# Side-chain swaps in a minibinder for bis(5'-adenosyl)-triphosphatase

The starting design is a 77-residue helical minibinder that rests mostly against the loops of a Chloroflexota bis(5'-adenosyl)-triphosphatase.

Target sequence: MSNLTTLECLVCRKHRGEVTVPGGLIFANDLISIYHAQLWGEEKDHYLGHFFVESNRHVPQLADLTEPEAQAIGLWTSRVAKALLQTEGVEHVYSFYIGDGVPHVHVHVIGRYPGAPREYWGPKVDDWPGAPRGGAAEIAEVADRLRAYLREQHGPGASRSEILSS

Starting design: MDLLAMSDDEIIEAGRRDASVLEELYDAMVRSADARGEDTPLARAEFKRRLARMFRDVRDSGEADPVALNNVGGMFI

Backbone model:
Amino acid sequence: MSNLTTLECLVCRKHRGEVTVPGGLIFANDLISIYHAQLWGEEKDHYLGHFFVESNRHVPQLADLTEPEAQAIGLWTSRVAKALLQTEGVEHVYSFYIGDGVPHVHVHVIGRYPGAPREYWGPKVDDWPGAPRGGAAEIAEVADRLRAYLREQHGPGASRSEILSS
Amino acid sequence: MDLLAMSDDEIIEAGRRDASVLEELYDAMVRSADARGEDTPLARAEFKRRLARMFRDVRDSGEADPVALNNVGGMFI
């Protein structure tokens, strides 16, 4: 039963390497993994600087996190927010959880660049027509900067193999 | 079949049998918008909001394949 659930889950499949995202794994430890948001279907670009902090365990909602997992999610959300402020020239960082599409804890961390009109502030900042957007190559560049910053500040993290073993 | 010509109810009925129809509809909407020079972040947000309502109905039916539902679900917040 539980194996079938993790076999079906998009986030679990991503963590197993069955789904490839631009920029790849940015950071992981035994409790969380960090990725940039991916292109969906026929999309040519995506908002740059939109990251996920995801539980490694298949956890369907925030209420189901263990205390160590909740602490790790909170800590790494804060660390990604700081990385965005330091590397990407954003003026503010939004963080939120909704989880309506994929029932596996993934917290959004998205930077707001200078010049965003007030009507686009908040989780909808991705709707801003003037927002920095890019395809796989540009996403990989943002992911590389974030990875380098996080590695410098906090160490390299675990490999995907080590995550799957835990 | 021309997914862009179908009503939301028709899409939901098709999606209960094959949830990948929702991904196909999204792709068709993006392709159509791109061909008209109208593939903008706001347009995509509107496409996703429409699909999110249909996704809920397809998921709640209990009929759709879990992998296909999960793939579609990845498009939403």

The binder's helix 2 lies along the target's charged Glu42–Lys44 stretch. Helix 3 reaches target Asp45, Gly101 and Asp127, helix 4 sits by target Leu10 and Trp40, and the binder's last residue meets target His108.

All structures and binding effects here come from computation, with nothing measured in a laboratory. Each round alters the template, meaning the best design so far, and is judged against it.

## 1. What does R49Q + F55S do?

The pair is predicted to diminish binding sharply. In the template, binder Phe55 rests on target Gly101, while binder Arg49 grazes target Asp127. Losing the aromatic ring may be costly, but the variant cannot be placed reliably, so the cause is uncertain.

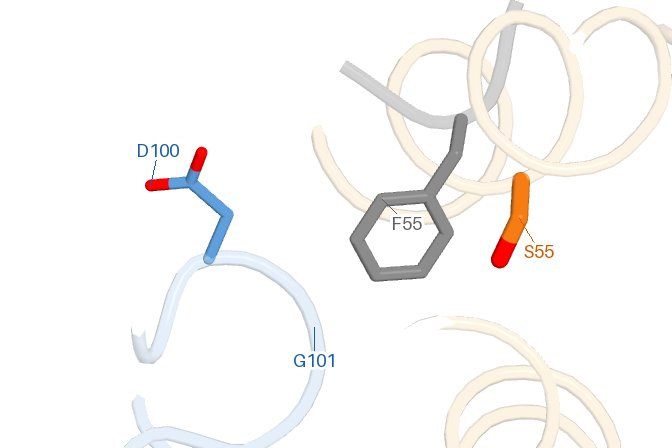
F55S near target Asp100 and Gly101, with the old side chain gray, the new one orange and target residues blue. The close-ups each come from a single predicted structure, whose polar contacts are dashed; only those that persist from model to model count as bonds in the text.

## 2. How does V30L + I77Y fare?

The modelled interaction gets much stronger, and both swaps join the template. Binder Ile77 lay against target Phe96, Ile98 and His108. Tyrosine instead nestles among target Val11, Phe52, Val102 and His106, hydrogen-bonding to Lys14 and Glu54 and, through its backbone, to His106 and His108. A ring with a polar tip seems suited to this mixed pocket. Binder Leu30 may also help, extending its contact from target Glu42 to include Glu43.

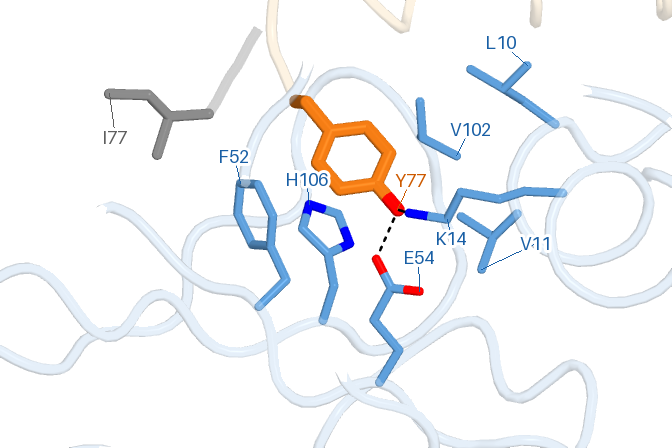
I77Y among target Val11, Lys14, Phe52, Glu54 and His106.

## 3. What happens with D27F + Y77S?

This variant is expected to be a far weaker binder. On helix 2, Phe27 lacks aspartate's hydrogen bond to the backbone of target Glu42. Binder Ser77 reaches only target His106, probably leaving much of the pocket empty.

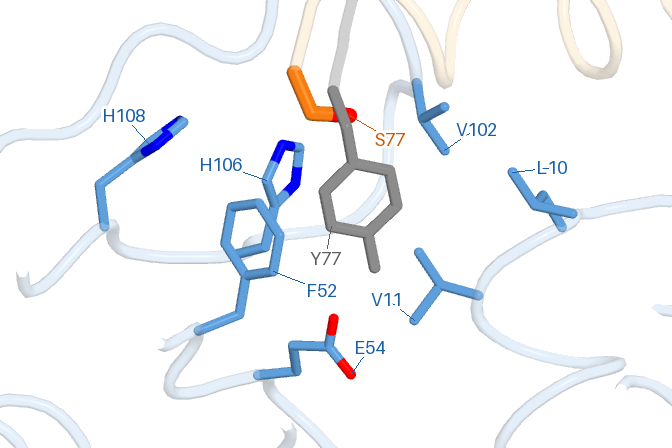
Y77S with target Phe52, Glu54, His106 and His108.

## 4. Does A45S matter?

Predicted binding is about the same, so the template stands. The new hydroxyl on helix 3 hydrogen-bonds to target Asp127, which alanine only brushed. Meanwhile, binder Tyr77 loses its bonds to target Lys14 and Glu54, possibly offsetting the gain.

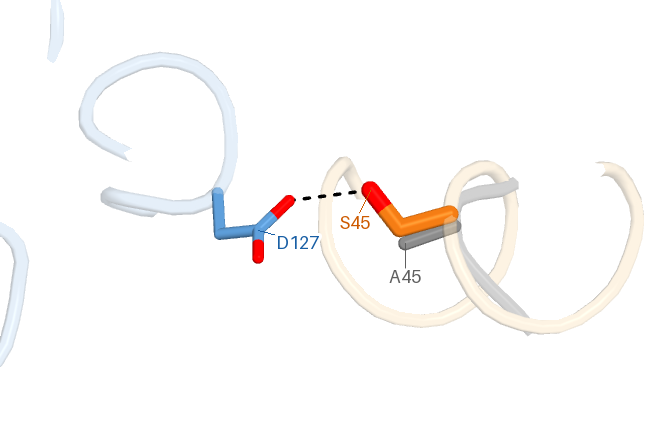
A45S beside target Asp127.

## 5. What about V67Q?

The design is predicted to bind much more weakly. Both valine and glutamine lean on target Glu8 from helix 4, so the contacts do not explain the drop.

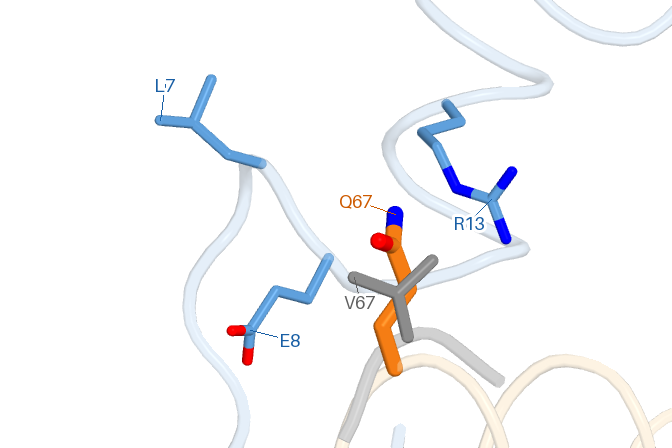
V67Q near target Leu7, Glu8 and Arg13.

## 6. Where does D27N + R44A + K48R + Y77Q lead?

The modelled interaction gets far weaker. Binder Asn27 and Arg48 preserve their predecessors' contacts, so suspicion falls on the other swaps. Binder Ala44 gives up arginine's salt bridge and hydrogen bond to target Asp45. Binder Gln77 still reaches target Val102 and His106 but loses the rest of tyrosine's network.

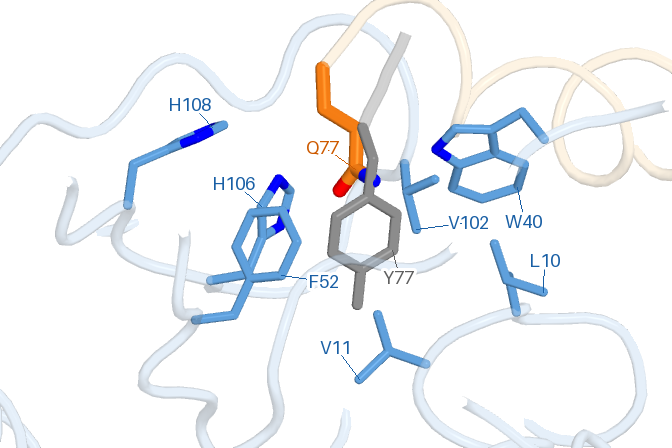
Y77Q with target Phe52, Val102, His106 and His108.

## 7. What comes of E23L + G74I?

Together they are predicted to diminish binding greatly. Binder Leu23 only skims target Gly41, where glutamate had no lasting contact. Binder Ile74 presses on target Leu10, Trp40 and Val102, which glycine hardly touched, while binder Asn70 stops packing against target Cys9 and Leu10. The added bulk may keep helix 4 from settling.

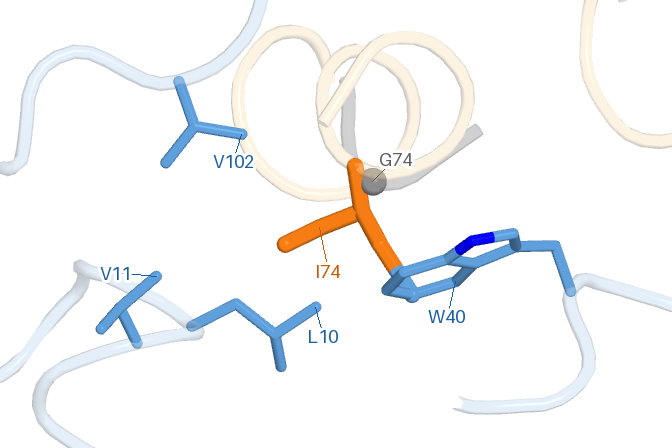
G74I facing target Leu10, Trp40 and Val102.

## 8. How does A52M play out?

It is predicted to boost binding and is carried forward. Alanine had no steady partner, whereas the longer methionine just reaches target Asp100 from helix 3. Binder Tyr77 also gains contact with target Leu10, while binder Asn70 loses target Cys9. These small shifts offer only a partial explanation.

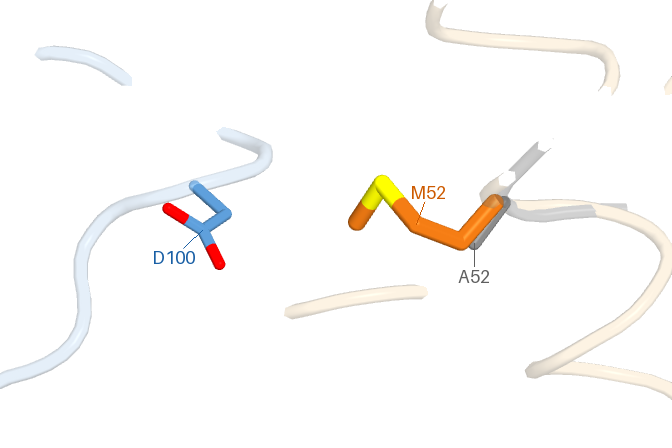
A52M beside target Asp100.

## 9. What is the effect of R31Y + P41T?

The result is expected to be a much weaker binder. Binder Arg31 formed a salt bridge with target Glu42, and the neutral tyrosine finds no stable partner. Binder Thr41 keeps proline's contacts with target Pro129 and Arg133 but lets go of Asp127. Either loss could matter.

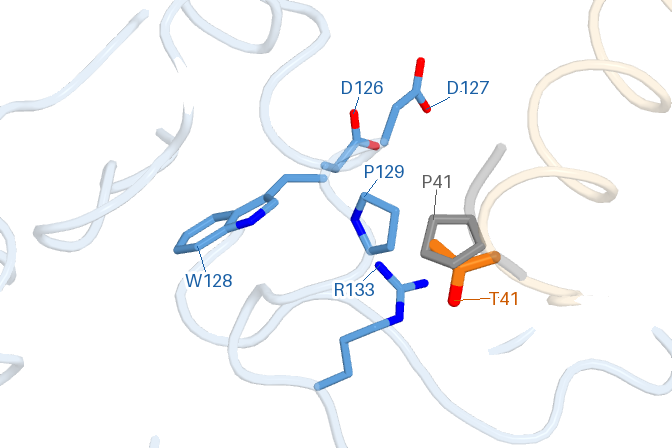
P41T near target Asp127, Pro129 and Arg133.

## 10. What does A45S + R53D + F55W + N70S change?

This design is predicted to bind more tightly and becomes the template. Binder Trp55 offers target Gly101 a broader ring than phenylalanine did. Binder Ser70 keeps asparagine's hydrogen bond to the backbone of target Leu10 with less bulk, and binder Tyr26 and Met75 gain contact with target Trp40.

Binder Ser45 bonds to target Asp127, though it made little difference alone in round 4, and position 53 has no steady contact before or after. No single swap can take the credit.

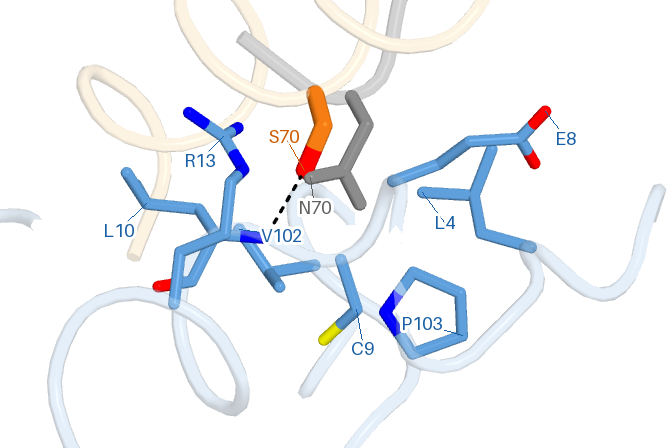
N70S with target Leu4, Cys9 and Leu10.

## 11. How does S70F compare?

The modelled interaction gets weaker. Phenylalanine rests against target Leu4 and Pro103, but its side chain cannot hydrogen-bond to the Leu10 backbone. Serine and asparagine both make that bond, which suggests it is worth more than the new packing.

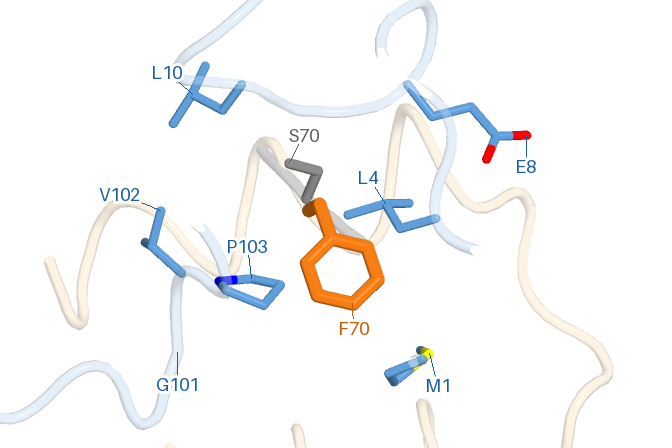
S70F near target Leu4, Leu10 and Pro103.

## 12. What follows from K48I + G74P?

The variant is predicted to bind far more weakly, and its position on the target is uncertain. In the template, binder Lys48 forms a salt bridge with target Glu43, and the backbone of binder Gly74 hydrogen-bonds to target Trp40. Isoleucine removes the charge, and proline may distort helix 4.

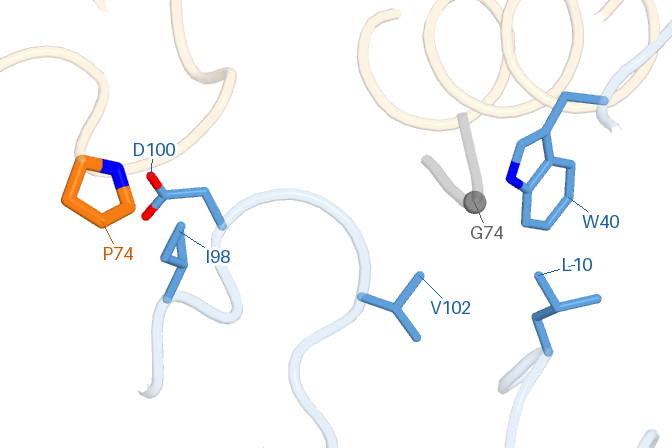
G74P laid onto the earlier design's pose, near target Leu10, Trp40 and Val102.

## 13. How does L42K + R44Q + S45T + M75R turn out?

The set is predicted to diminish binding steeply. Binder Gln44 hydrogen-bonds to target Arg133 but forfeits the salt bridge to Asp45, a plausible cause. Binder Lys42 and Thr45 meet target Asp127 much as before. Binder Arg75 stays on target Trp40 and adds a bond to its backbone, while binder Tyr26 slips off that residue.

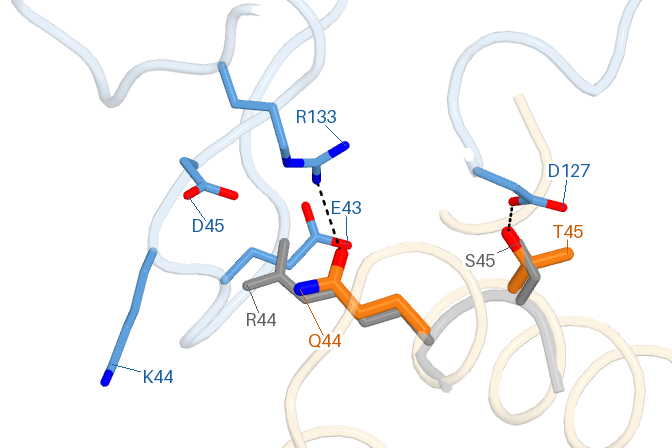
R44Q + S45T with target Glu43, Asp45, Asp127 and Arg133.

## 14. Does L42S make a difference?

The modelled interaction is essentially unchanged, and the swap is not kept. Leucine and serine both only graze target Asp127, suggesting a tolerant position at the edge of the interface.

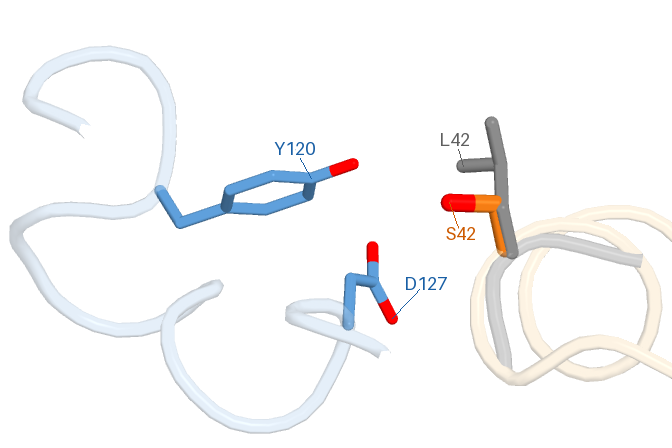
L42S near target Tyr120 and Asp127.

## 15. What does R44G + G74S bring?

This design is expected to be a far weaker binder. No dependable pose emerges, so any explanation is tentative. Glycine removes the arginine that pairs with target Asp45 and may loosen helix 3, while serine may crowd the close approach to target Trp40.

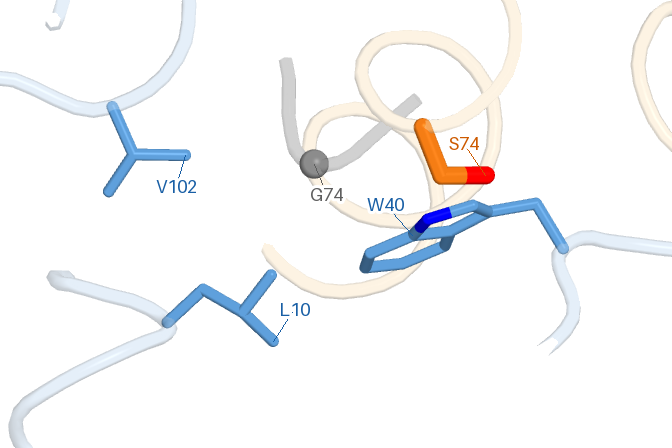
G74S laid onto the earlier design's pose, near target Leu10, Trp40 and Val102.

## What this target wants from a binder

The best design is the template from round 10, carrying V30L + A45S + A52M + R53D + F55W + N70S + I77Y. It is predicted to bind much more tightly than the starting design.

Final sequence: MDLLAMSDDEIIEAGRRDASVLEELYDAMLRSADARGEDTPLARSEFKRRLMDMWRDVRDSGEADPVALSNVGGMFY

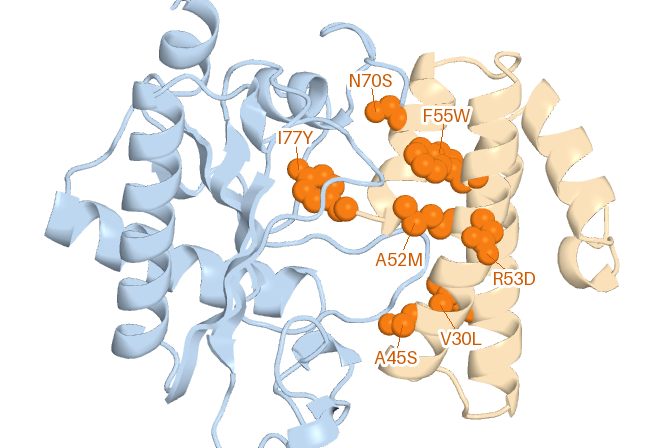
The final complex, with the target pale blue, the binder pale orange and side chains that differ from the start as orange spheres.

The predictions favor tyrosine at binder position 77, where it combines packing with hydrogen bonds, accompanied by leucine at 30. They also favor positive charges facing the target's acidic loop: binder Arg31, Lys48 and Arg44 pair with target Glu42, Glu43 and Asp45, respectively. Helix 3 does best with methionine at 52 and an aromatic ring at 55. Helix 4 does best with valine at 67, a small hydrogen-bonding side chain at 70 and glycine at 74.

The models disfavor shrinking Tyr77, removing those positive charges, replacing Gly74, or placing glutamine at 67 or phenylalanine at 70. The preferences at 52, 67 and 70 rest on single swaps, while the others are inferred from combinations and are less certain.